Researcher: The residue that stands out at this site is an arginine on the rim of a helical patch of alanines and valines, with other arginines nearby. The target is 2-amino-4-hydroxy-6-hydroxymethyldihydropteridine pyrophosphokinase from Hyphomicrobiales.

Target sequence: MSAVEIAFSLGSNLGDKAETLRRAVAVLEAAGIARDLVCSPFYATPPWGPVAQDSFVNACAVGVTALDAFAVLRRIKAAEVALGRVEGVRWGPRAIDIDILYRGEDAILSPDLTLPHRHMLERAFVLVPLAHLRPGKVIRGVTVSDAAARADASGVERLPG

Starting minibinder, 63 residues: DEERKKLIELAIEDVLVAIEVLKVMGKDNEEQRLEAFLEIVKQYGLNDEDAAYVYIEVKKMNQ

Modelled complex:
């Protein structure tokens, strides 16, 4: 199977968030999910919802995969089992969120997986980092850069480095 | 059958993936491997015989 471009959204709101995101990229490579990953700058983003929480740190990573979309999803789920164990809580809150944004030109709508990601065009914390890597990528008829310009990016701030 | 055999193969793959993740995180030990194994076989709904087969095959592949 030919390798195709794949993009991920990475987020963490717990612990040393930047280190957690750097480890997430290493996890994706070690799990054989993707290779040649390039990670965007990190962004601090406000917490969502009515309950006050620490801010999130978000980034995107883009690389190539030879796995089909469901194989990628399955391996992410397996990685999450290991990540839950290293945090010392079997079913506790996860320190990191990994979402598939797109895989090549796949158009998938299923109970377990929607590609391109169902909500990515509504999320500045996805679009802003992704625009650093793939501003011209077209998602459902809109470029990432155009979608990022339309999104409310209030409070999305690039971190140093 | 073919479905059961496929589920066993997927479970083996997922346990191996979890072990590589544990290694990258610097948390690889027998207890953590066992807990990941047990969760994965539970997620696949494997019976005891198939779970034992997965365990043995993973041990062969990871020395």
């Amino acid at each position: 199977m030919s390798a195709v471009e794949i993009a991920f959204s990475l987020g963490s709101n717990l612990g040393d968030k930047a280190e957690t995101l750097r480890r997430a990229v290493a996890v994706l490579e070690a799990a054989g999910i993707a290779r040649d990953l390039v990670c965007s700058p990190f962004y601090a983003t406000p917490p969502w919802g009515p309950v006050a929480q620490d801010s999130f740190v978000n980034a995107c990573a883009v690389g190539v995969t030879a796995l089909d979309a469901f194989a990628v999803l399955r391996r992410i789920k397996a990685a999450e089992v290991a990540l839950g164990r290293v945090e010392g809580v079997r079913w506790g809150p996860r320190a990191i969120d990994i979402d598939i944004l797109y895989r090549g030109e796949d158009a998938i709508l299923s109970p377990d997986l929607t590609l391109p990601h169902r909500h990515m065009l509504e999320r500045a914390f996805v679009l802003v980092p992704l625009a650093h890597l793939r501003p011209g990528k077209v998602i459902r008829g809109v470029t990432v850069s155009d979608a990022a310009a339309r999104a409310d990016a209030s409070g999305v701030e690039r971190l140093p480095g | 059958d073919e479905e059961r055999k496929k589920l066993i193969e997927l479970a083996i793959e997922d346990v191996l993936v979890a072990i590589e993740v544990l290694k990258v995180m610097g948390k690889d030990n027998e207890e953590q491997r066992l807990e990941a194994f047990l969760e994965i076989v539970k997620q696949y709904g494997l019976n005891d015989e198939d779970a034992a087969y997965v365990y043995i095959e993973v041990k062969k592949m990871n020395q």

Modeller: The structures here are computed, and every change in binding reflects how a structure prediction model rates that variant's interface, with nothing measured. The starting binder lays its first helix across the patch, while its second runs past the target's Val81 and Arg85. Each design is compared with the baseline, the best sequence so far.

Researcher: What happens with binder alanine 18 to arginine in the first helix and glutamine 32 to arginine in the second?

Modeller: Predicted affinity is far lower. Ala18 only grazes the target's Ala78 and Ala82. Arg18 presses on Ala82 but brings positive charge near Arg85, and Arg32 loses the glutamine's contact with that arginine. Repulsion and crowding are plausible causes.

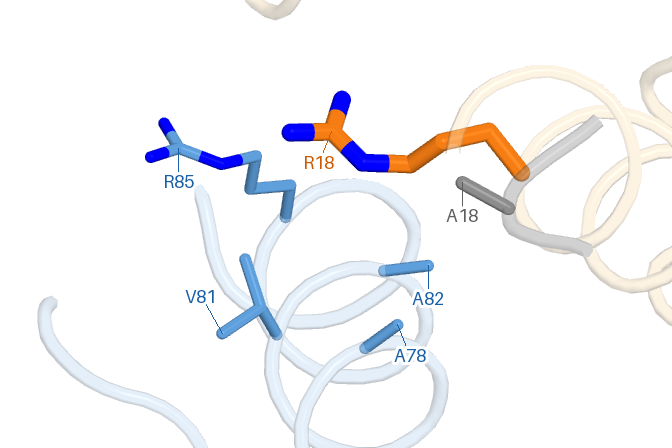
Alanine 18 to arginine near Ala78, Val81, Ala82 and Arg85, with the old side chain gray, the new one orange and target residues blue. These views use one predicted model apiece and draw its polar contacts as dashes; the description keeps to bonds found in a majority of the models.

Researcher: And leucine 10 to alanine with glutamate 13 to aspartate, both in the first helix?

Modeller: That design is predicted to bind more weakly. Leu10 rests against the target's Arg74, which alanine no longer reaches. Asp13 keeps the salt bridge to Arg75, so the missing leucine contact is the more visible loss, though the shorter acid may matter too.

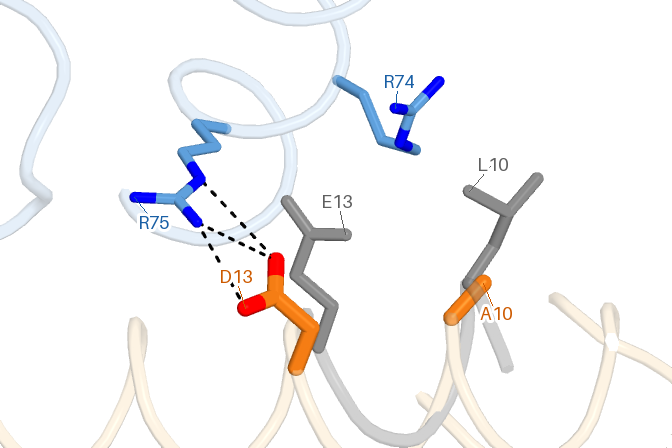
Leucine 10 to alanine and glutamate 13 to aspartate beside Arg74 and Arg75.

Researcher: What about glutamate 13 to isoleucine, with isoleucine 40 to leucine in the second helix?

Modeller: The pair is predicted to diminish binding. Ile13 touches the target's Arg75 but cannot form a salt bridge. Leu40, branching farther from the backbone, loses the isoleucine's hold on Val81. Either loss could be responsible.

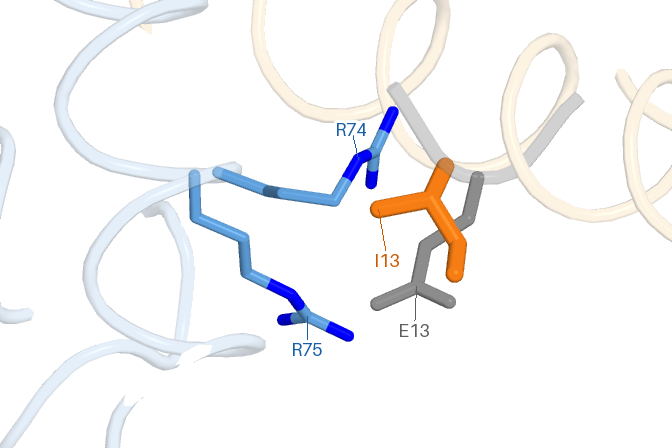
Glutamate 13 to isoleucine beside Arg74 and Arg75.

Researcher: How does alanine 18 to glycine fare with lysine 42 to phenylalanine, in the second helix?

Modeller: It is predicted to bind much more weakly. Gly18 brushes only the target's Ala82, and neither residue at 42 engages the target steadily. Binder Leu22, Val24 and Glu39 also lose contacts, while others appear. Glycine may loosen the helix, but that is an inference.

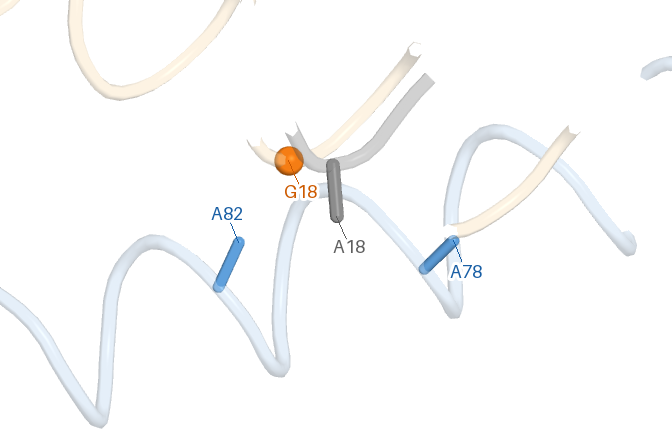
Alanine 18 to glycine opposite Ala78 and Ala82.

Researcher: Suppose the second helix takes glutamate 35 to proline and tyrosine 44 to tryptophan.

Modeller: Predicted affinity is lower. Pro35 still lies against the target's Arg85, and Trp44 leans on Arg74, which the tyrosine hardly reaches. These contacts don't explain the drop. Proline lacks a backbone hydrogen bond donor and may strain the helix.

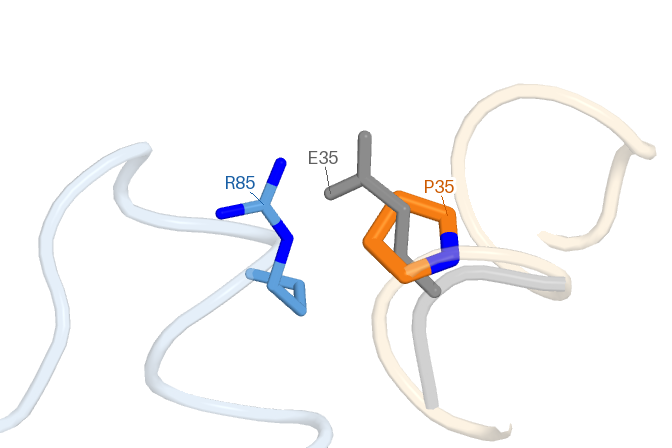
Glutamate 35 to proline beside Arg85.

Researcher: What about leucine 10 to phenylalanine, with lysine 27 to glutamine in the loop between the helices?

Modeller: This design is predicted to bind more tightly, and both swaps enter the baseline. The partners stay the same: the target's Arg74 for position 10 and Val86 for 27. An aromatic ring offers arginine a broad face, and glutamine removes a positive charge near an arginine-rich surface. Either could help.

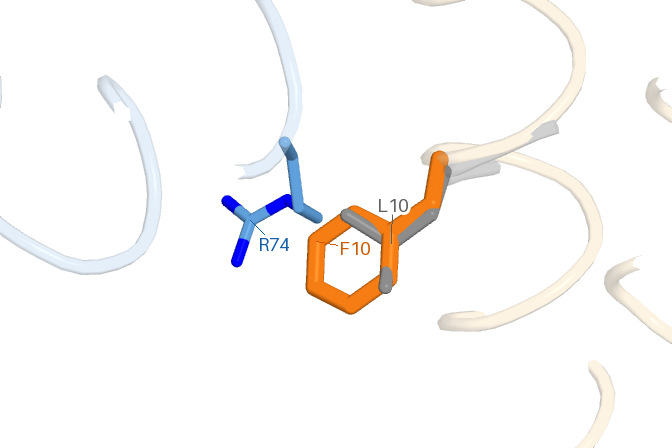
Leucine 10 to phenylalanine beside Arg74.

Researcher: And glutamine 32 to asparagine with alanine 36 to valine, in the second helix?

Modeller: Together they are predicted to boost binding, so both are carried forward. Asn32 hydrogen-bonds to the target's Arg85, as the glutamine does in the previous baseline. Ala36 scarcely reaches Val81, whereas Val36 nestles against Val81 and Ala82. Binder Glu31 also gains a salt bridge to Arg85. Better filling of a hydrophobic gap is plausible, though neither swap is isolated.

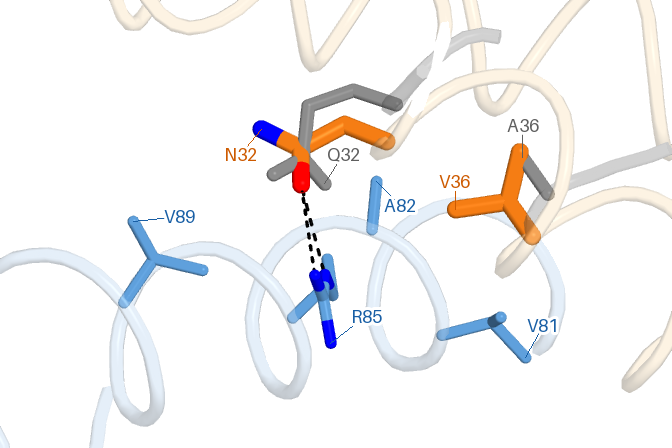
Glutamine 32 to asparagine and alanine 36 to valine near Val81, Ala82, Arg85 and Val89.

Researcher: What do glutamate 13 to valine and valine 17 to leucine do in the first helix?

Modeller: Predicted affinity is much lower, and the binder can no longer be placed reliably. In the baseline, Glu13 pairs with the target's Arg75, and Val17 fits among Ala31, Arg75 and Ala78. Removing the charge while enlarging a snug neighbour may spoil the fit, but there are no dependable new contacts to check.

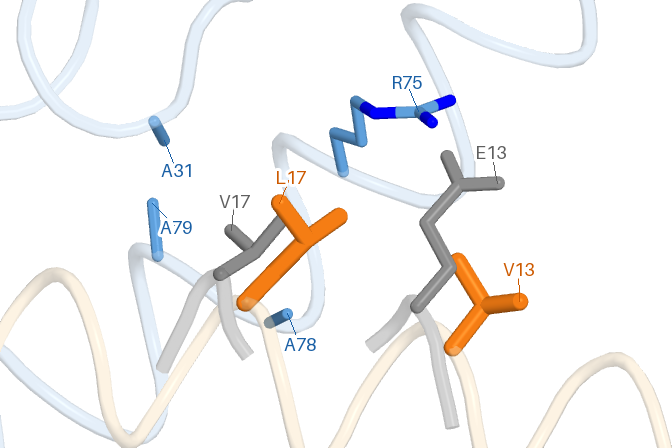
Glutamate 13 to valine and valine 17 to leucine near Ala31, Arg75, Ala78 and Ala79.

Researcher: And alanine 18 to glycine with valine 21 to isoleucine, in the same helix?

Modeller: They are predicted to diminish binding sharply, again leaving the binder's position uncertain. Val21 normally sits among the target's Val27, Ala79, Ala82 and Leu83, where an extra carbon may not fit. Glycine also appears in an earlier steep drop, so isoleucine cannot be singled out.

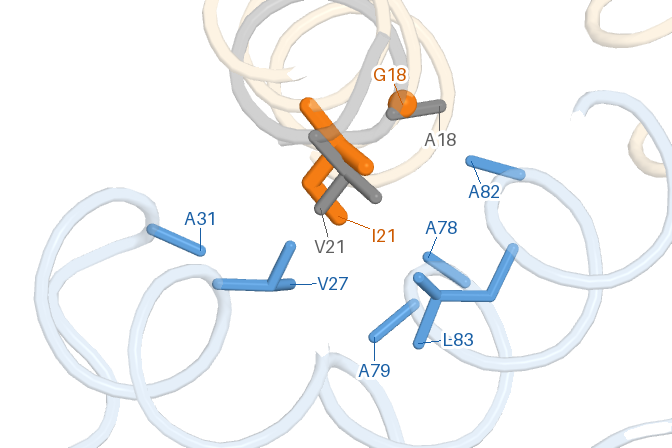
Alanine 18 to glycine and valine 21 to isoleucine near Val27, Ala78, Ala79, Ala82 and Leu83.

Researcher: What about aspartate 14 to glutamine and valine 24 to phenylalanine, also on that helix?

Modeller: Predicted affinity is about the same, so the baseline stays. Gln14 keeps the target's Ala78 and adds Arg74, while Phe24 keeps Val27 and Ala30 and adds Ala26. However, binder Val17, Val21 and Val36 each lose a contact, which may offset the gains.

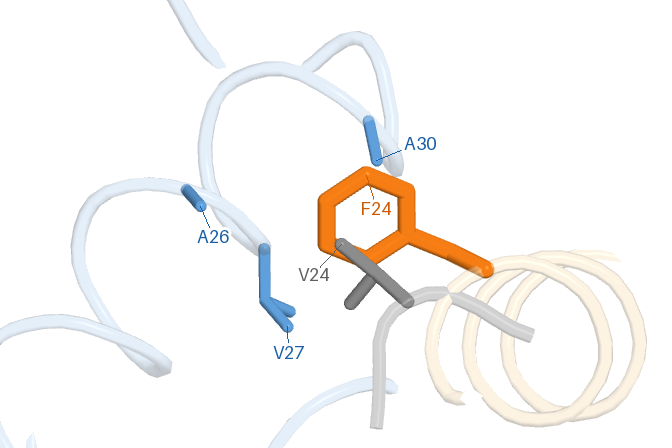
Valine 24 to phenylalanine beside Ala26, Val27 and Ala30.

Researcher: How about glutamate 9 to arginine and methionine 25 to isoleucine, toward opposite ends of the first helix?

Modeller: Predicted binding hardly changes. Position 9 has no lasting target contact with either charge. Ile25 keeps the methionine's contacts with the target's Arg23 and Leu83 but loses Val86. Binder Glu31's salt bridge to Arg85 also goes, at no apparent cost.

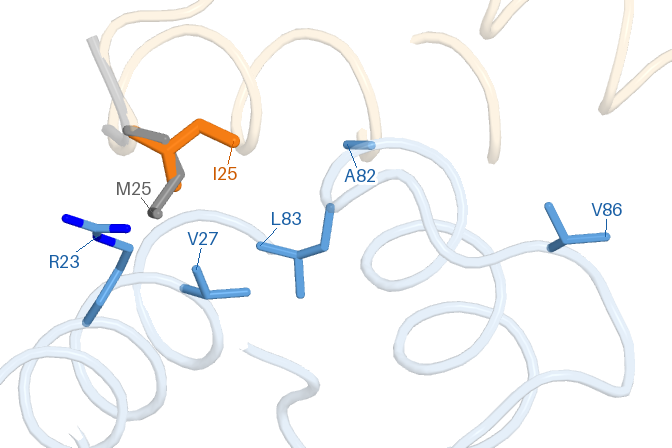
Methionine 25 to isoleucine near Arg23, Leu83 and Val86.

Researcher: And methionine 25 to isoleucine with glutamate 35 to serine?

Modeller: Again, predicted affinity is level with the baseline. Here Ile25 retains only the target's Leu83. Ser35 stays against Arg85 and adds a hydrogen bond, suggesting that position 35 does not need a negative charge.

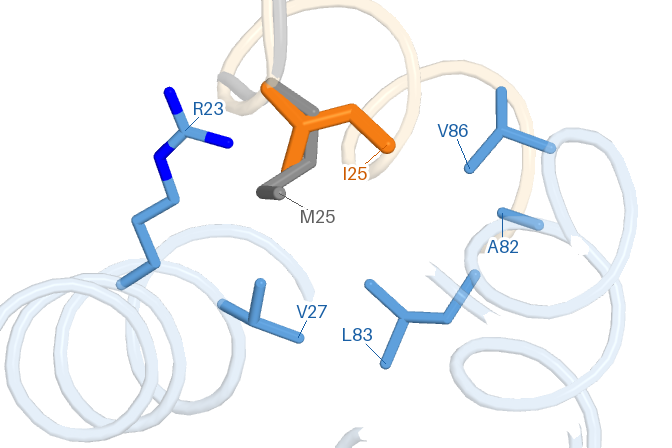
Methionine 25 to isoleucine with Arg23, Val27, Ala82, Leu83 and Val86.

Researcher: What if valine 24 to phenylalanine accompanies methionine 25 to isoleucine?

Modeller: The design is predicted to bind about as tightly as the baseline. Phe24 again extends to the target's Ala26, and Ile25 gives up Arg23 and Val86 while keeping Leu83. This end of the helix seems to accept different hydrophobic shapes.

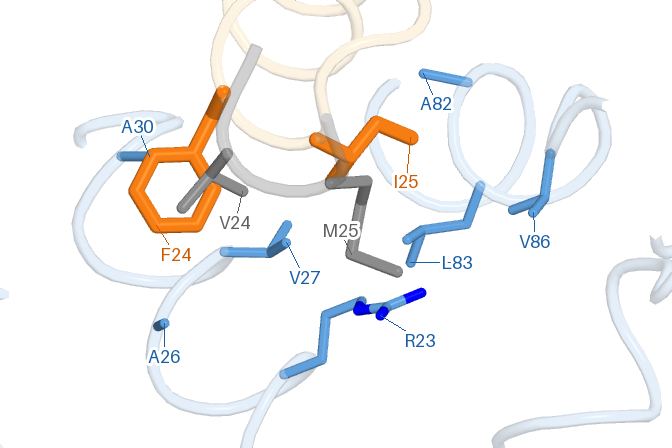
Valine 24 to phenylalanine and methionine 25 to isoleucine near Arg23, Ala26, Val27, Ala30, Leu83 and Val86.

Researcher: What about alanine 18 to serine with isoleucine 40 to methionine?

Modeller: Predicted affinity is far lower. Ser18 hydrogen-bonds to the backbone of the target's Ala78, and Met40 reaches Ala78 as well as Val81, but binder Val36 loses Ala82. Every design replacing Ala18 falls steeply, though always with a second swap. I infer that this spot suits a small, nonpolar, helix-favoring residue.

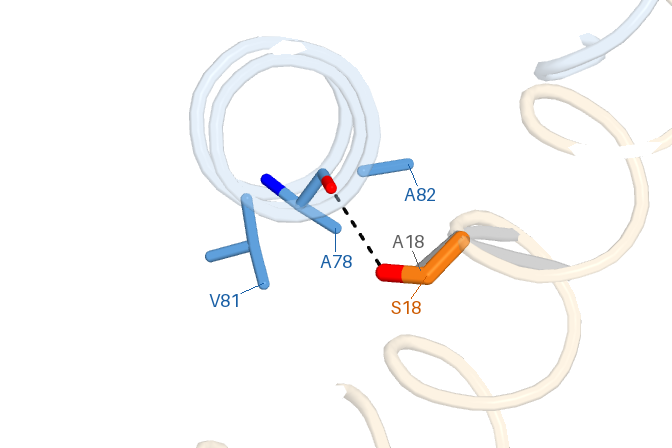
Alanine 18 to serine opposite Ala78, Val81 and Ala82.

Researcher: And glutamate 35 to arginine with glutamate 39 to aspartate, in the second helix?

Modeller: They leave predicted binding essentially unchanged. Arg35 trades contact with the target's Arg85 for hydrogen bonds to the backbone of Val81 and Ala82, and Asp39 stays on Val81. The new bonds may compensate as binder Met25 and Gln27 lose Val86 and Glu31 loses its salt bridge.

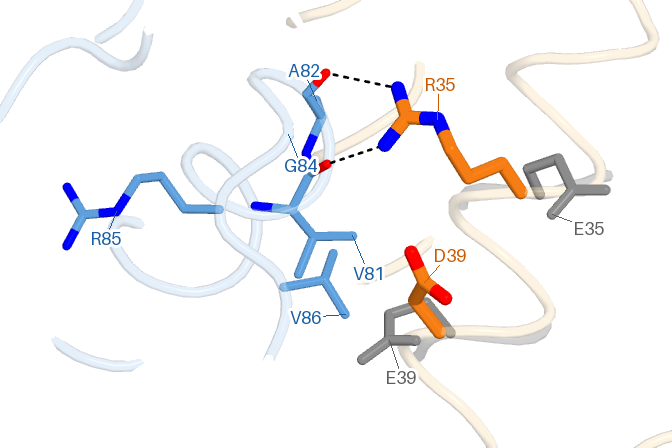
Glutamate 35 to arginine and glutamate 39 to aspartate near Val81, Ala82, Arg85 and Val86.

Researcher: What comes of glutamate 31 to lysine and glutamate 35 to aspartate, on that helix?

Modeller: There is little difference in predicted affinity. Lys31 replaces a salt bridge to the target's Arg85 with a nearby like charge, and binder Asn32 lets go of that arginine. Asp35 forms a salt bridge to it instead, so Arg85 appears able to switch partners.

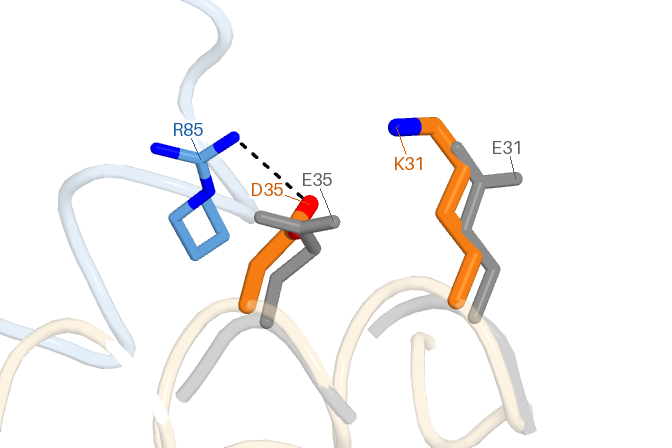
Glutamate 31 to lysine and glutamate 35 to aspartate around Arg85.

Researcher: And phenylalanine 10 to aspartate with glutamine 27 to glutamate?

Modeller: That pair is predicted to bind more weakly. Asp10 still touches the target's Arg74 and forms a salt bridge with it, as binder Glu13 and Asp14 now do. Glu27 keeps Val86 and pairs with Arg90. The added bridges don't explain a loss. Perhaps clustered acids repel one another, or exposed charge pairs cannot replace the ring's surface.

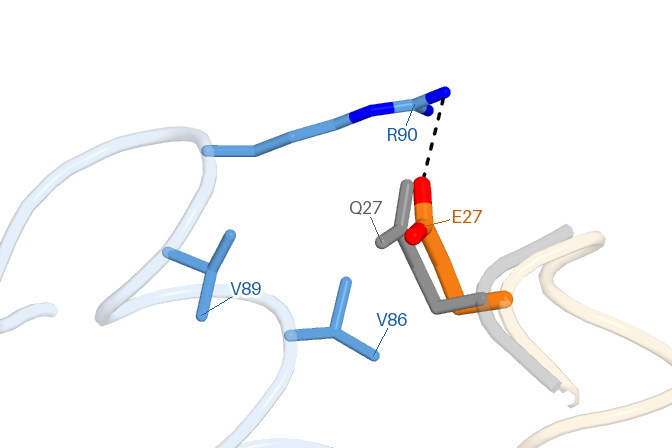
Glutamine 27 to glutamate near Val86, Val89 and Arg90.

Researcher: Which design is best overall?

Modeller: The one carrying leucine 10 to phenylalanine, lysine 27 to glutamine, glutamine 32 to asparagine and alanine 36 to valine. Its predicted affinity is higher than the start's, and its interface is modelled with confidence.

Final sequence: DEERKKLIEFAIEDVLVAIEVLKVMGQDNEENRLEVFLEIVKQYGLNDEDAAYVYIEVKKMNQ

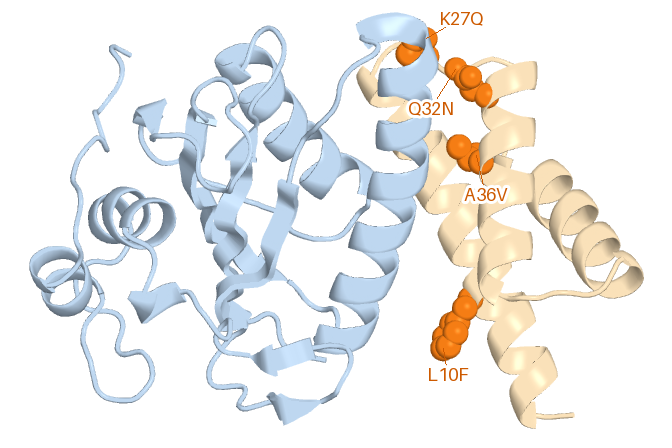
The final complex, with the target pale blue, the binder pale orange and side chains that differ from the start as orange spheres.

Researcher: So what does this target want from a binder?

Modeller: The predictions favor compact hydrophobic side chains over its alanine-rich patch: binder Val17, Ala18 and Val21, with Val36 and Ile40 against the target's Val81. At the rim, they favor a large hydrophobic residue at 10 against Arg74, glutamate at 13 for Arg75, neutral glutamine at 27 and a polar partner such as Asn32 for Arg85. Binder positions 24 and 25 accept other hydrophobic residues, and 31 and 35 tolerate charge changes.

The predictions disfavor designs that replace Ala18, enlarge Val17 or Val21, remove the acid at 13, put a small residue at 10 or place proline in the second helix. Since the swaps come in pairs, each preference is an inference. Even among so many arginines, extra salt bridges do not guarantee higher predicted affinity.